The starting design is an 86-residue minibinder that sits with its second helix across the target's strands and its third strand alongside a target loop. The target is a sulfur transfer protein involved in thiamine biosynthesis, from Anoxybacillus. All structures and binding effects here are computed rather than measured, so they may be mistaken.

Target sequence: MRCIINGEMIDLPAHIRTVAQLLHHFHIHEKIAIVEINMEIIPKAHYGHKQIADGDRIEIVHFVGGG

Starting binder: EPLTIAELMERALAELRRLLSGLPIERIELREIEPGVYRIEVDFRTKGGRRETVKSSIRMTDDQAEDGFIVLVHRTAREVVRIAAQ

In silico complex, binder last:
């Protein structure tokens, strides 16, 4: 499937279906990430079940340095 | 003490001005356009001298406001920087 992630067109492997899987694919810990899909903030509690669809516009803001 | 929505909006505008420092920015405006929906508008000039406007919006609840303004600011800044280089 293809999504726009942080302004770039990205082809994702077919097994990436949830926000949690997307973050893991990019090696981003869920606790340090803010995710918006199609202008809507996704609560962290929903990352495990929030589905990603073809053509979604996704913003990921994450903080380095651990925590 | 938690920041109010108004204080978060002020912080968002300040951060956006910082991220766009050095660019020919003519206007930056942040406002609530509908209940829970916030929009930033940025008027600026590109490298080629063309006037452009970027408009970015986000829907959020009050408890999402801190994260929501962070995303809105970063998304807006990226788009302005991309277009300004044209």
């Amino acid at each position: 499937m293809r999504c726009i992630i942080n302004g770039e067109m990205i082809d994702l492997p077919a097994h990436i279906r949830t926000v949690a899987q997307l973050l893991h694919h990019f090696h981003i810990h869920e606790k340090i990430a803010i995710v918006e899909i199609n202008m809507e903030i996704i609560p962290k509690a929903h990352y495990g079940h929030k589905q990603i669809a073809d053509g979604d516009r996704i913003e990921i803001v994450h903080f380095v340095g651990g925590g | 003490e938690p920041l109010t929505i108004a204080e978060l909006m002020e912080r968002a505008l300040a951060e956006l001005r910082r991220l766009l420092s050095g660019l020919p920015i003519e206007r930056i405006e942040l406002r609530e356009i509908e209940p829970g929906v916030y929009r930033i508008e940025v008027d600026f000039r590109t490298k080629g001298g063309r006037r452009e406007t970027v408009k970015s919006s986000i829907r959020m609840t009050d408890d999402q406001a801190e994260d929501g303004f962070i995303v809105l600011v970063h998304r807006t800044a990226r788009e302005v920087v991309r277009i300004a280089a044209q």

On the binder's strand, Ile58 rests against target Glu36 and Ile41, and Arg59 forms a backbone hydrogen bond with target Met39. On its helix, Gln64 hydrogen-bonds to the backbone of target Ile41, while Ile70, Val71 and His74 cover a largely hydrophobic patch that includes target Ile34, Ile41, Val61 and Phe63. Binder Asp67, Arg75 and Arg78 form salt bridges with target Lys44, Glu36 and Glu59, respectively. Each variant below changes the binder and is compared with the best design so far.

The binder is first altered by Asp67→His, and its predicted grip on the target loosens. Histidine still touches target Ile34, but the salt bridge to target Lys44 is gone. Losing that pairing could contribute, as could fitting a bulkier ring into the space, and this variant alone cannot separate the two.

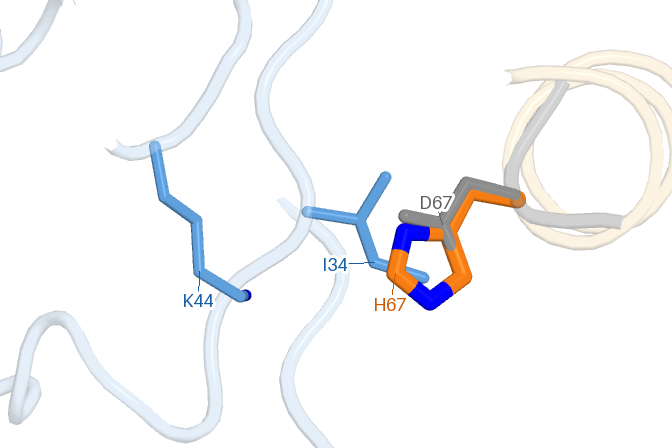
Binder Asp67→His beside target Ile34 and Lys44, with the old side chain in gray, the new one in orange and target residues in blue. Each close-up shows one of several predicted models, with close polar atoms joined by dashes; the text counts only contacts that most of the models share.

With Ile58→Val present, the binder's hold is expected to stay about the same. Valine, one carbon shorter, keeps the contact with target Ile41 and no longer reaches target Glu36. The hydrophobic contact may be the more useful part of this strand residue's job. Isoleucine stays.

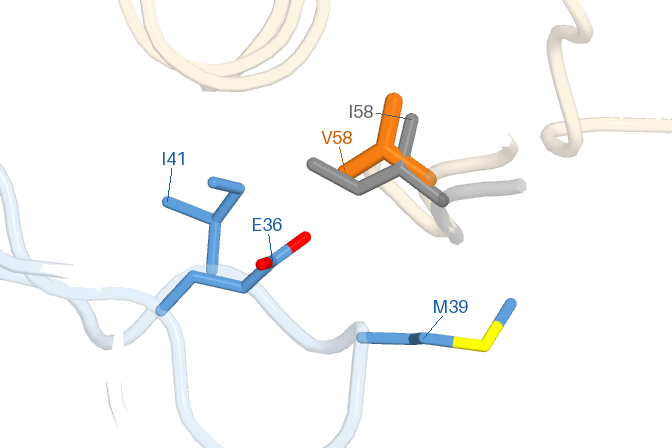
Binder Ile58→Val with target Glu36, Met39 and Ile41.

From what the model says, Ile58→Met likely diminishes binding. Methionine touches target Glu36 and Ile41 just as isoleucine does, but binder Arg59 and Gln64 lose their hydrogen bonds to the target backbone. Isoleucine and valine both branch close to the backbone and suit strands well, whereas the longer, more flexible methionine may nudge this edge of the interface out of alignment.

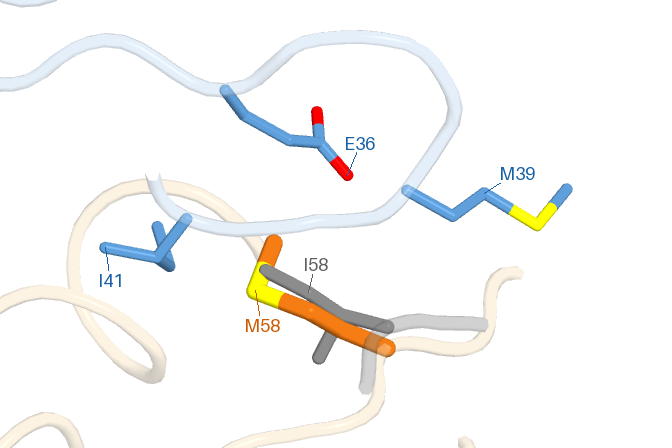
Binder Ile58→Met with target Glu36, Met39 and Ile41.

So here's the deal with the Ala6→Pro variant: it is predicted to bind about the same. The position lies in the binder's first helix and has no lasting contact with the target either way. Proline often disrupts helices, but it is easier to accommodate near their beginnings, which may be why it is tolerated.

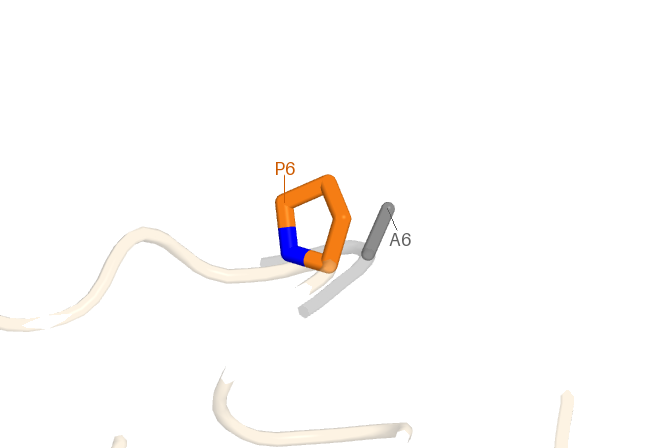
Binder Ala6→Pro, with no target residue close enough to show.

The binder bearing Arg75→Lys is predicted to engage the target far more tightly than the best design so far. Both residues, on the second helix, form a salt bridge with target Glu36 and lie against target Glu59, so the contacts don't explain the gain. Perhaps lysine's compact charged tip fits between these acidic residues better than arginine's broad, flat one. Lys75 is carried forward.

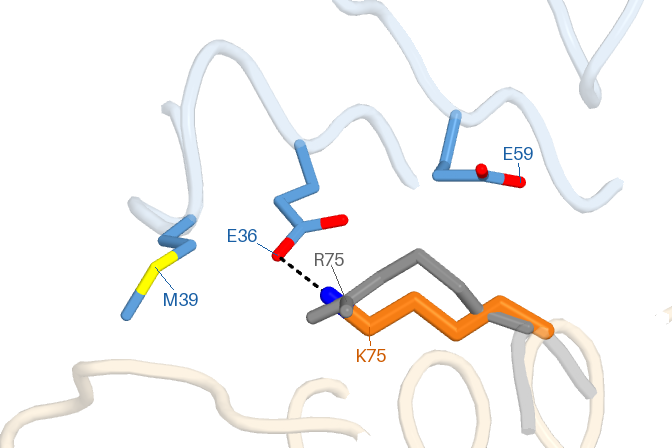
Binder Arg75→Lys with target Glu36, Met39 and Glu59.

Next the binder is altered by Asp67→Trp, which greatly loosens its modelled grip. Tryptophan touches target Ile34 but cannot form the salt bridge with target Lys44, and binder Ile70 loses its own contact with that isoleucine. The large ring probably crowds a neighbor that was already covering the hydrophobic surface.

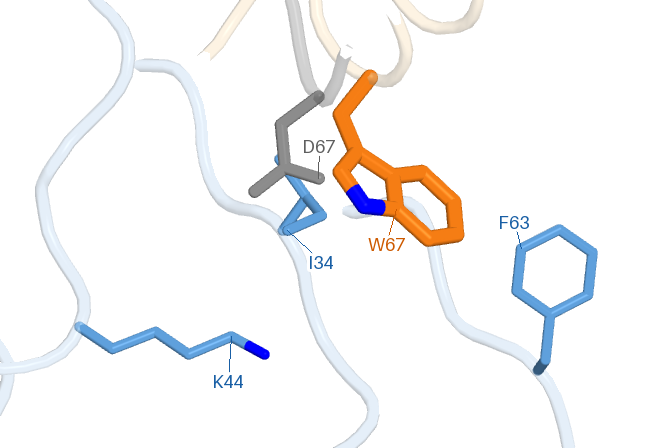
Binder Asp67→Trp with target Ile34, Lys44 and Phe63.

Given Arg11→Gln, the predicted hold remains roughly as it was. Neither side chain makes steady contact with the target from this spot on the first helix, so removing the positive charge takes away no direct interaction.

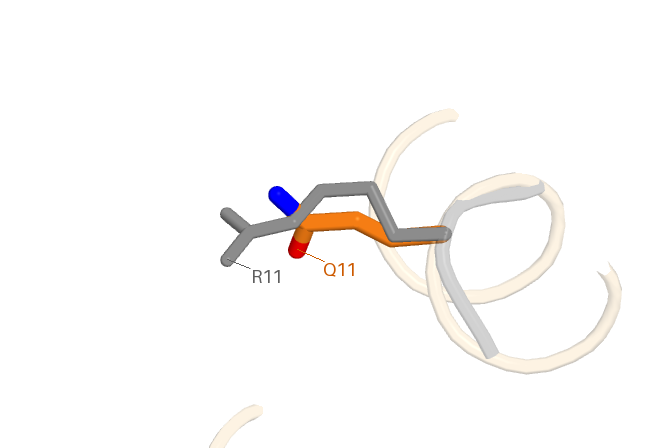
Binder Arg11→Gln, with no target residue near enough to draw.

According to the model, Asp67→Ala likely has little effect on binding. Alanine keeps the contact with target Ile34 and gives up the salt bridge to target Lys44. That is informative, because histidine and tryptophan lose the same bridge and fare worse. Taken together, the three suggest that the charge is dispensable and that bulk is the problem. Aspartate stays in place.

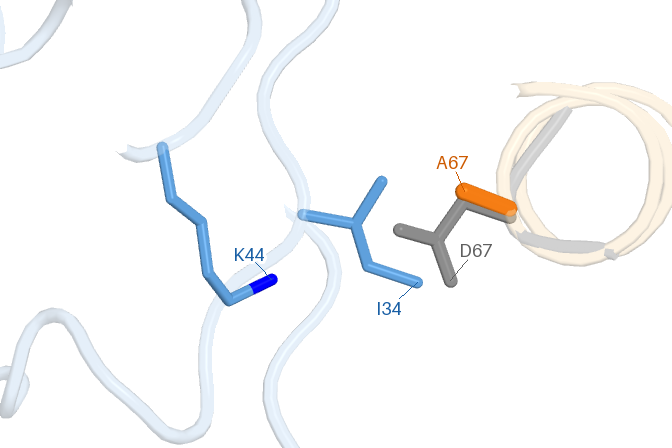
Binder Asp67→Ala with target Ile34 and Lys44.

Here's how the Gly68→Ala variant comes out: it is predicted to bind better. Glycine only grazes target Ile41, while alanine's methyl group settles against it. Alanine also favors a helix more than glycine does, so the change may both fill a small gap and steady the binding helix. The salt bridge between binder Asp67 and target Lys44 disappears, further evidence that it is optional. Ala68 joins Lys75 in the best design so far.

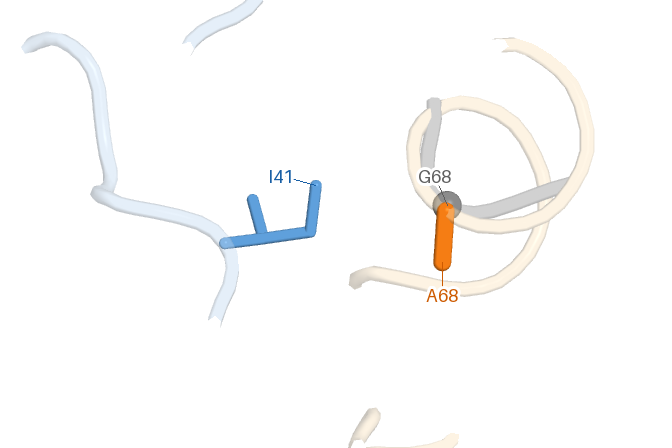
Binder Gly68→Ala beside target Ile41.

A binder carrying Ile83→Ala is expected to engage the target about as tightly as the best design so far. This position, near the end of the second helix, has no steady target contact before or after. Neighboring binder Arg82 gains a hydrogen bond to the backbone of target Gly7, but that brings no clear advantage, and the change is not kept.

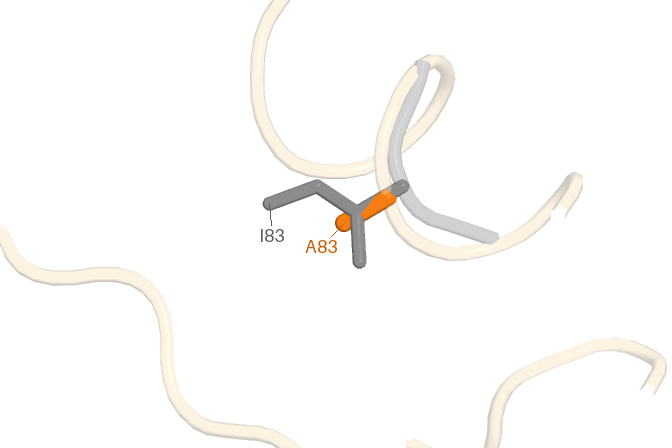
Binder Ile83→Ala, with no target residue close enough to appear.

The binder is then altered by His74→Gln, and its computed grip is essentially unchanged. Both side chains lie against target Val61. Glutamine is polar and of broadly similar reach, so it seems able to cover that valine without needing a ring.

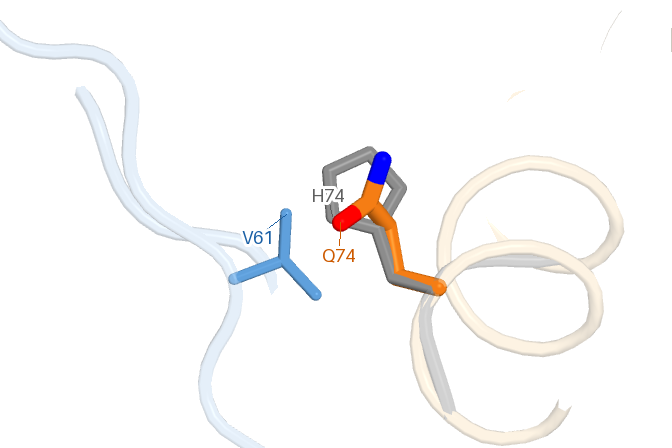
Binder His74→Gln beside target Val61.

With Val81→Lys in place, the hold is predicted to stay much as it is. The target has acidic residues that might welcome another positive charge, but from this late position on the second helix, lysine makes no steady contact with it, and neither does valine.

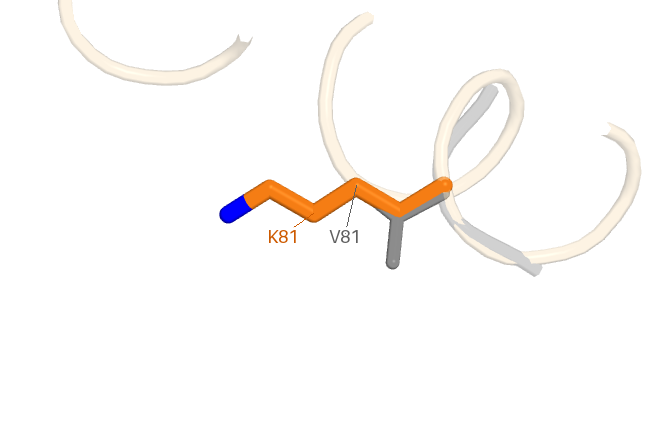
Binder Val81→Lys, with no target residue near enough to show.

Going by the model, Val80→Ala likely leaves binding about the same. This second-helix residue stays off the target in both forms, so trimming it removes nothing from the interface. Whether the binder's own fold is equally stable is a separate question.

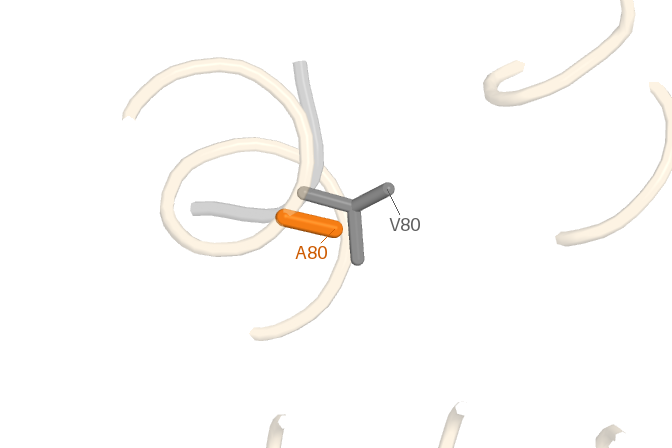
Binder Val80→Ala, with no target residue close enough to draw.

As for the Glu66→Asp variant, it is predicted to bind about as well as the best design so far. The change shortens the side chain and keeps its negative charge. Although the position is next to interface residues on the second helix, neither acid makes lasting contact with the target.

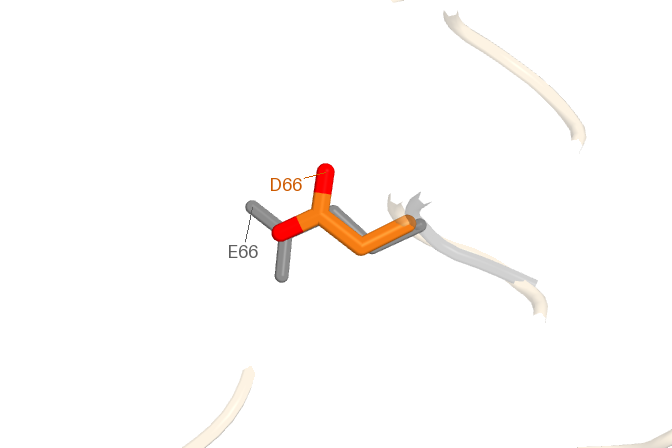
Binder Glu66→Asp, with no target residue near enough to appear.

The binder bearing Val71→Tyr is predicted to engage the target far less tightly than the best design so far. Valine sits in the middle of the interface, among target Ile34, Glu36, Ile41 and Glu59. With tyrosine, the model cannot place the binder reliably, so no new contacts can be described with confidence. The likely reason is that a space suited to valine has no room for an aromatic ring.

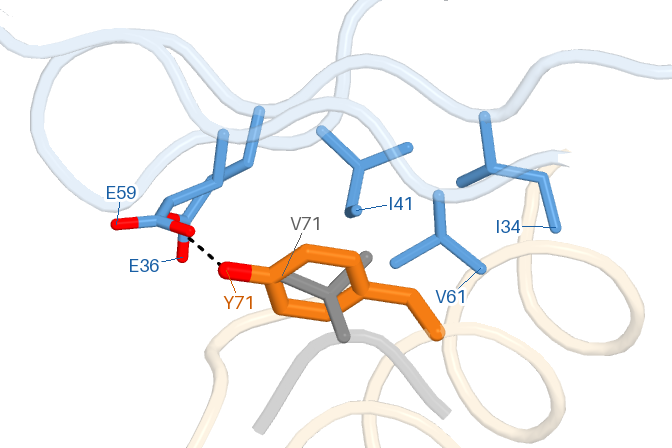
Binder Val71→Tyr with target Ile34, Glu36, Ile41, Glu59 and Val61.

Altering the binder by Lys75→Gln sharply loosens its predicted grip. Glutamine still lies against target Glu59, but being neutral, it loses the salt bridge with target Glu36. A positive charge appears to matter between these glutamates, although the earlier result with arginine suggests that charge alone is not enough.

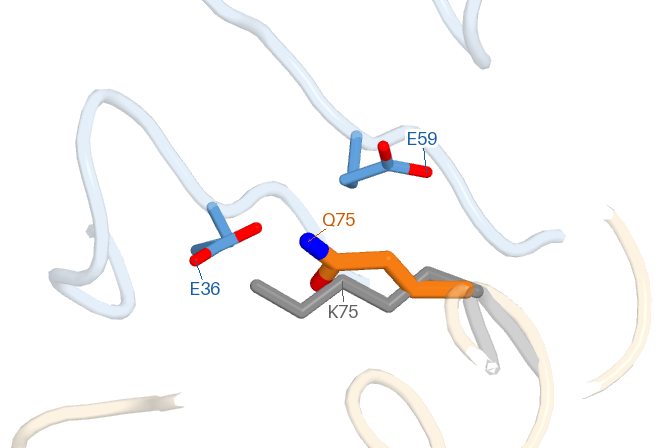
Binder Lys75→Gln with target Glu36 and Glu59.

When Ile70→Met is present, the binder's hold is expected to loosen. Methionine touches target Ile34 and Phe63 just as isoleucine does, so the contacts leave the drop unexplained. One possibility is that the stiffer, branched isoleucine matches this surface better and gives up less freedom of movement on binding.

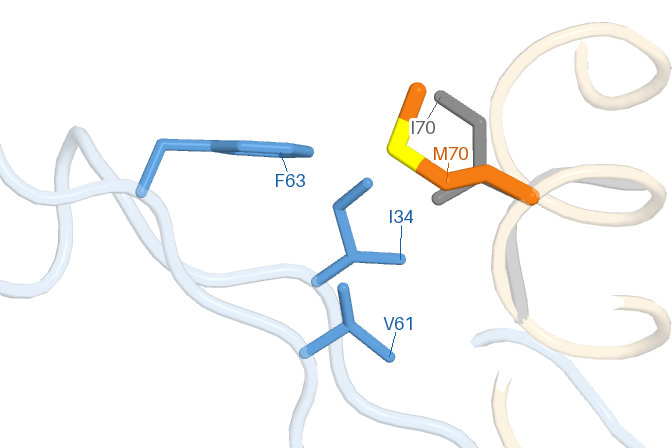
Binder Ile70→Met with target Ile34, Val61 and Phe63.

From what the model says, Lys75→Arg likely diminishes binding by a large margin. This restores the starting residue, now with Ala68 present. Arginine keeps the salt bridge to target Glu36 and the contact with target Glu59. Elsewhere, binder Asp67 regains its bridge to target Lys44, while binder Ser57 loses touch with target Met39. Those shifts hint that arginine seats the binder a little differently, though they don't establish the cause. Lysine is preferred with either glycine or alanine at binder position 68.

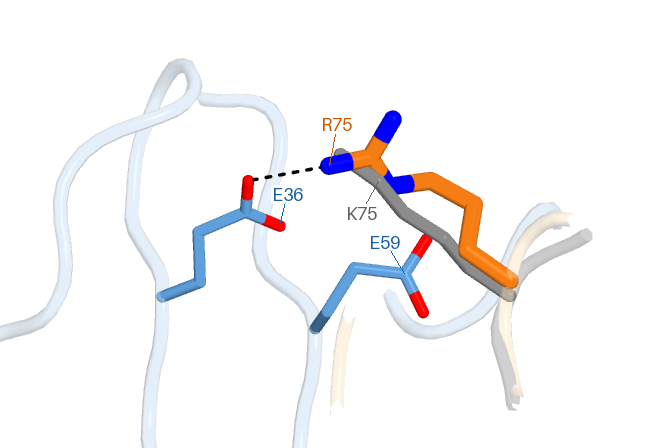
Binder Lys75→Arg with target Glu36 and Glu59.

The best design overall carries Gly68→Ala/Arg75→Lys. It is predicted to bind far better than the starting design, and its interface is modelled with confidence.

Final binder: EPLTIAELMERALAELRRLLSGLPIERIELREIEPGVYRIEVDFRTKGGRRETVKSSIRMTDDQAEDAFIVLVHKTAREVVRIAAQ

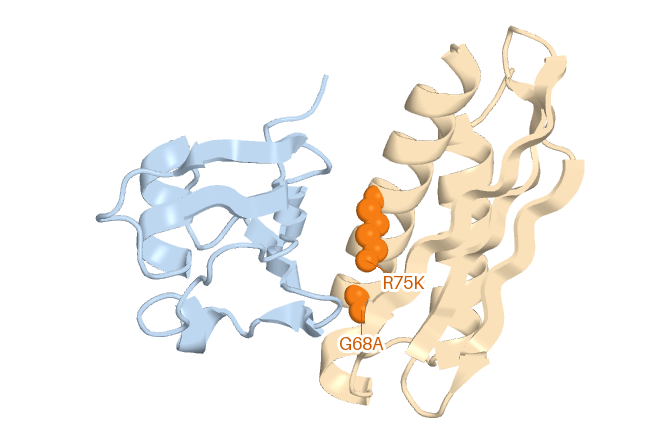
The whole final complex, with the target in pale blue, the binder in pale orange and the changed side chains, Ala68 and Lys75, as orange spheres.

For this target, the predictions favor a helix that fits closely over the hydrophobic patch. On the binder, that means a compact valine at 71 in the center, alanine at 68 against target Ile41, and isoleucine at 70 against target Ile34 and Phe63. Histidine or glutamine at binder position 74 can cover target Val61. Beside the patch, target Glu36 and Glu59 are best met by lysine at binder position 75, with arginine and glutamine both far behind. Binder Arg78 also pairs with target Glu59 and hydrogen-bonds to the backbone of target Asn6, though no variant tests its contribution.

Along the binder's strand, the predictions favor isoleucine or valine at 58, with the nearby hydrogen bonds from binder Arg59 and Gln64 to the target backbone intact. Binder position 67 does best with something small, such as aspartate or alanine, and need not pair with target Lys44. The changes to avoid on the binder are bulky rings at 67 or 71, methionine at 58 or 70, and loss of the lysine at 75. The changes tried away from the interface make little predicted difference, so the favored design depends mainly on side chains of the right size and charge where the two proteins meet.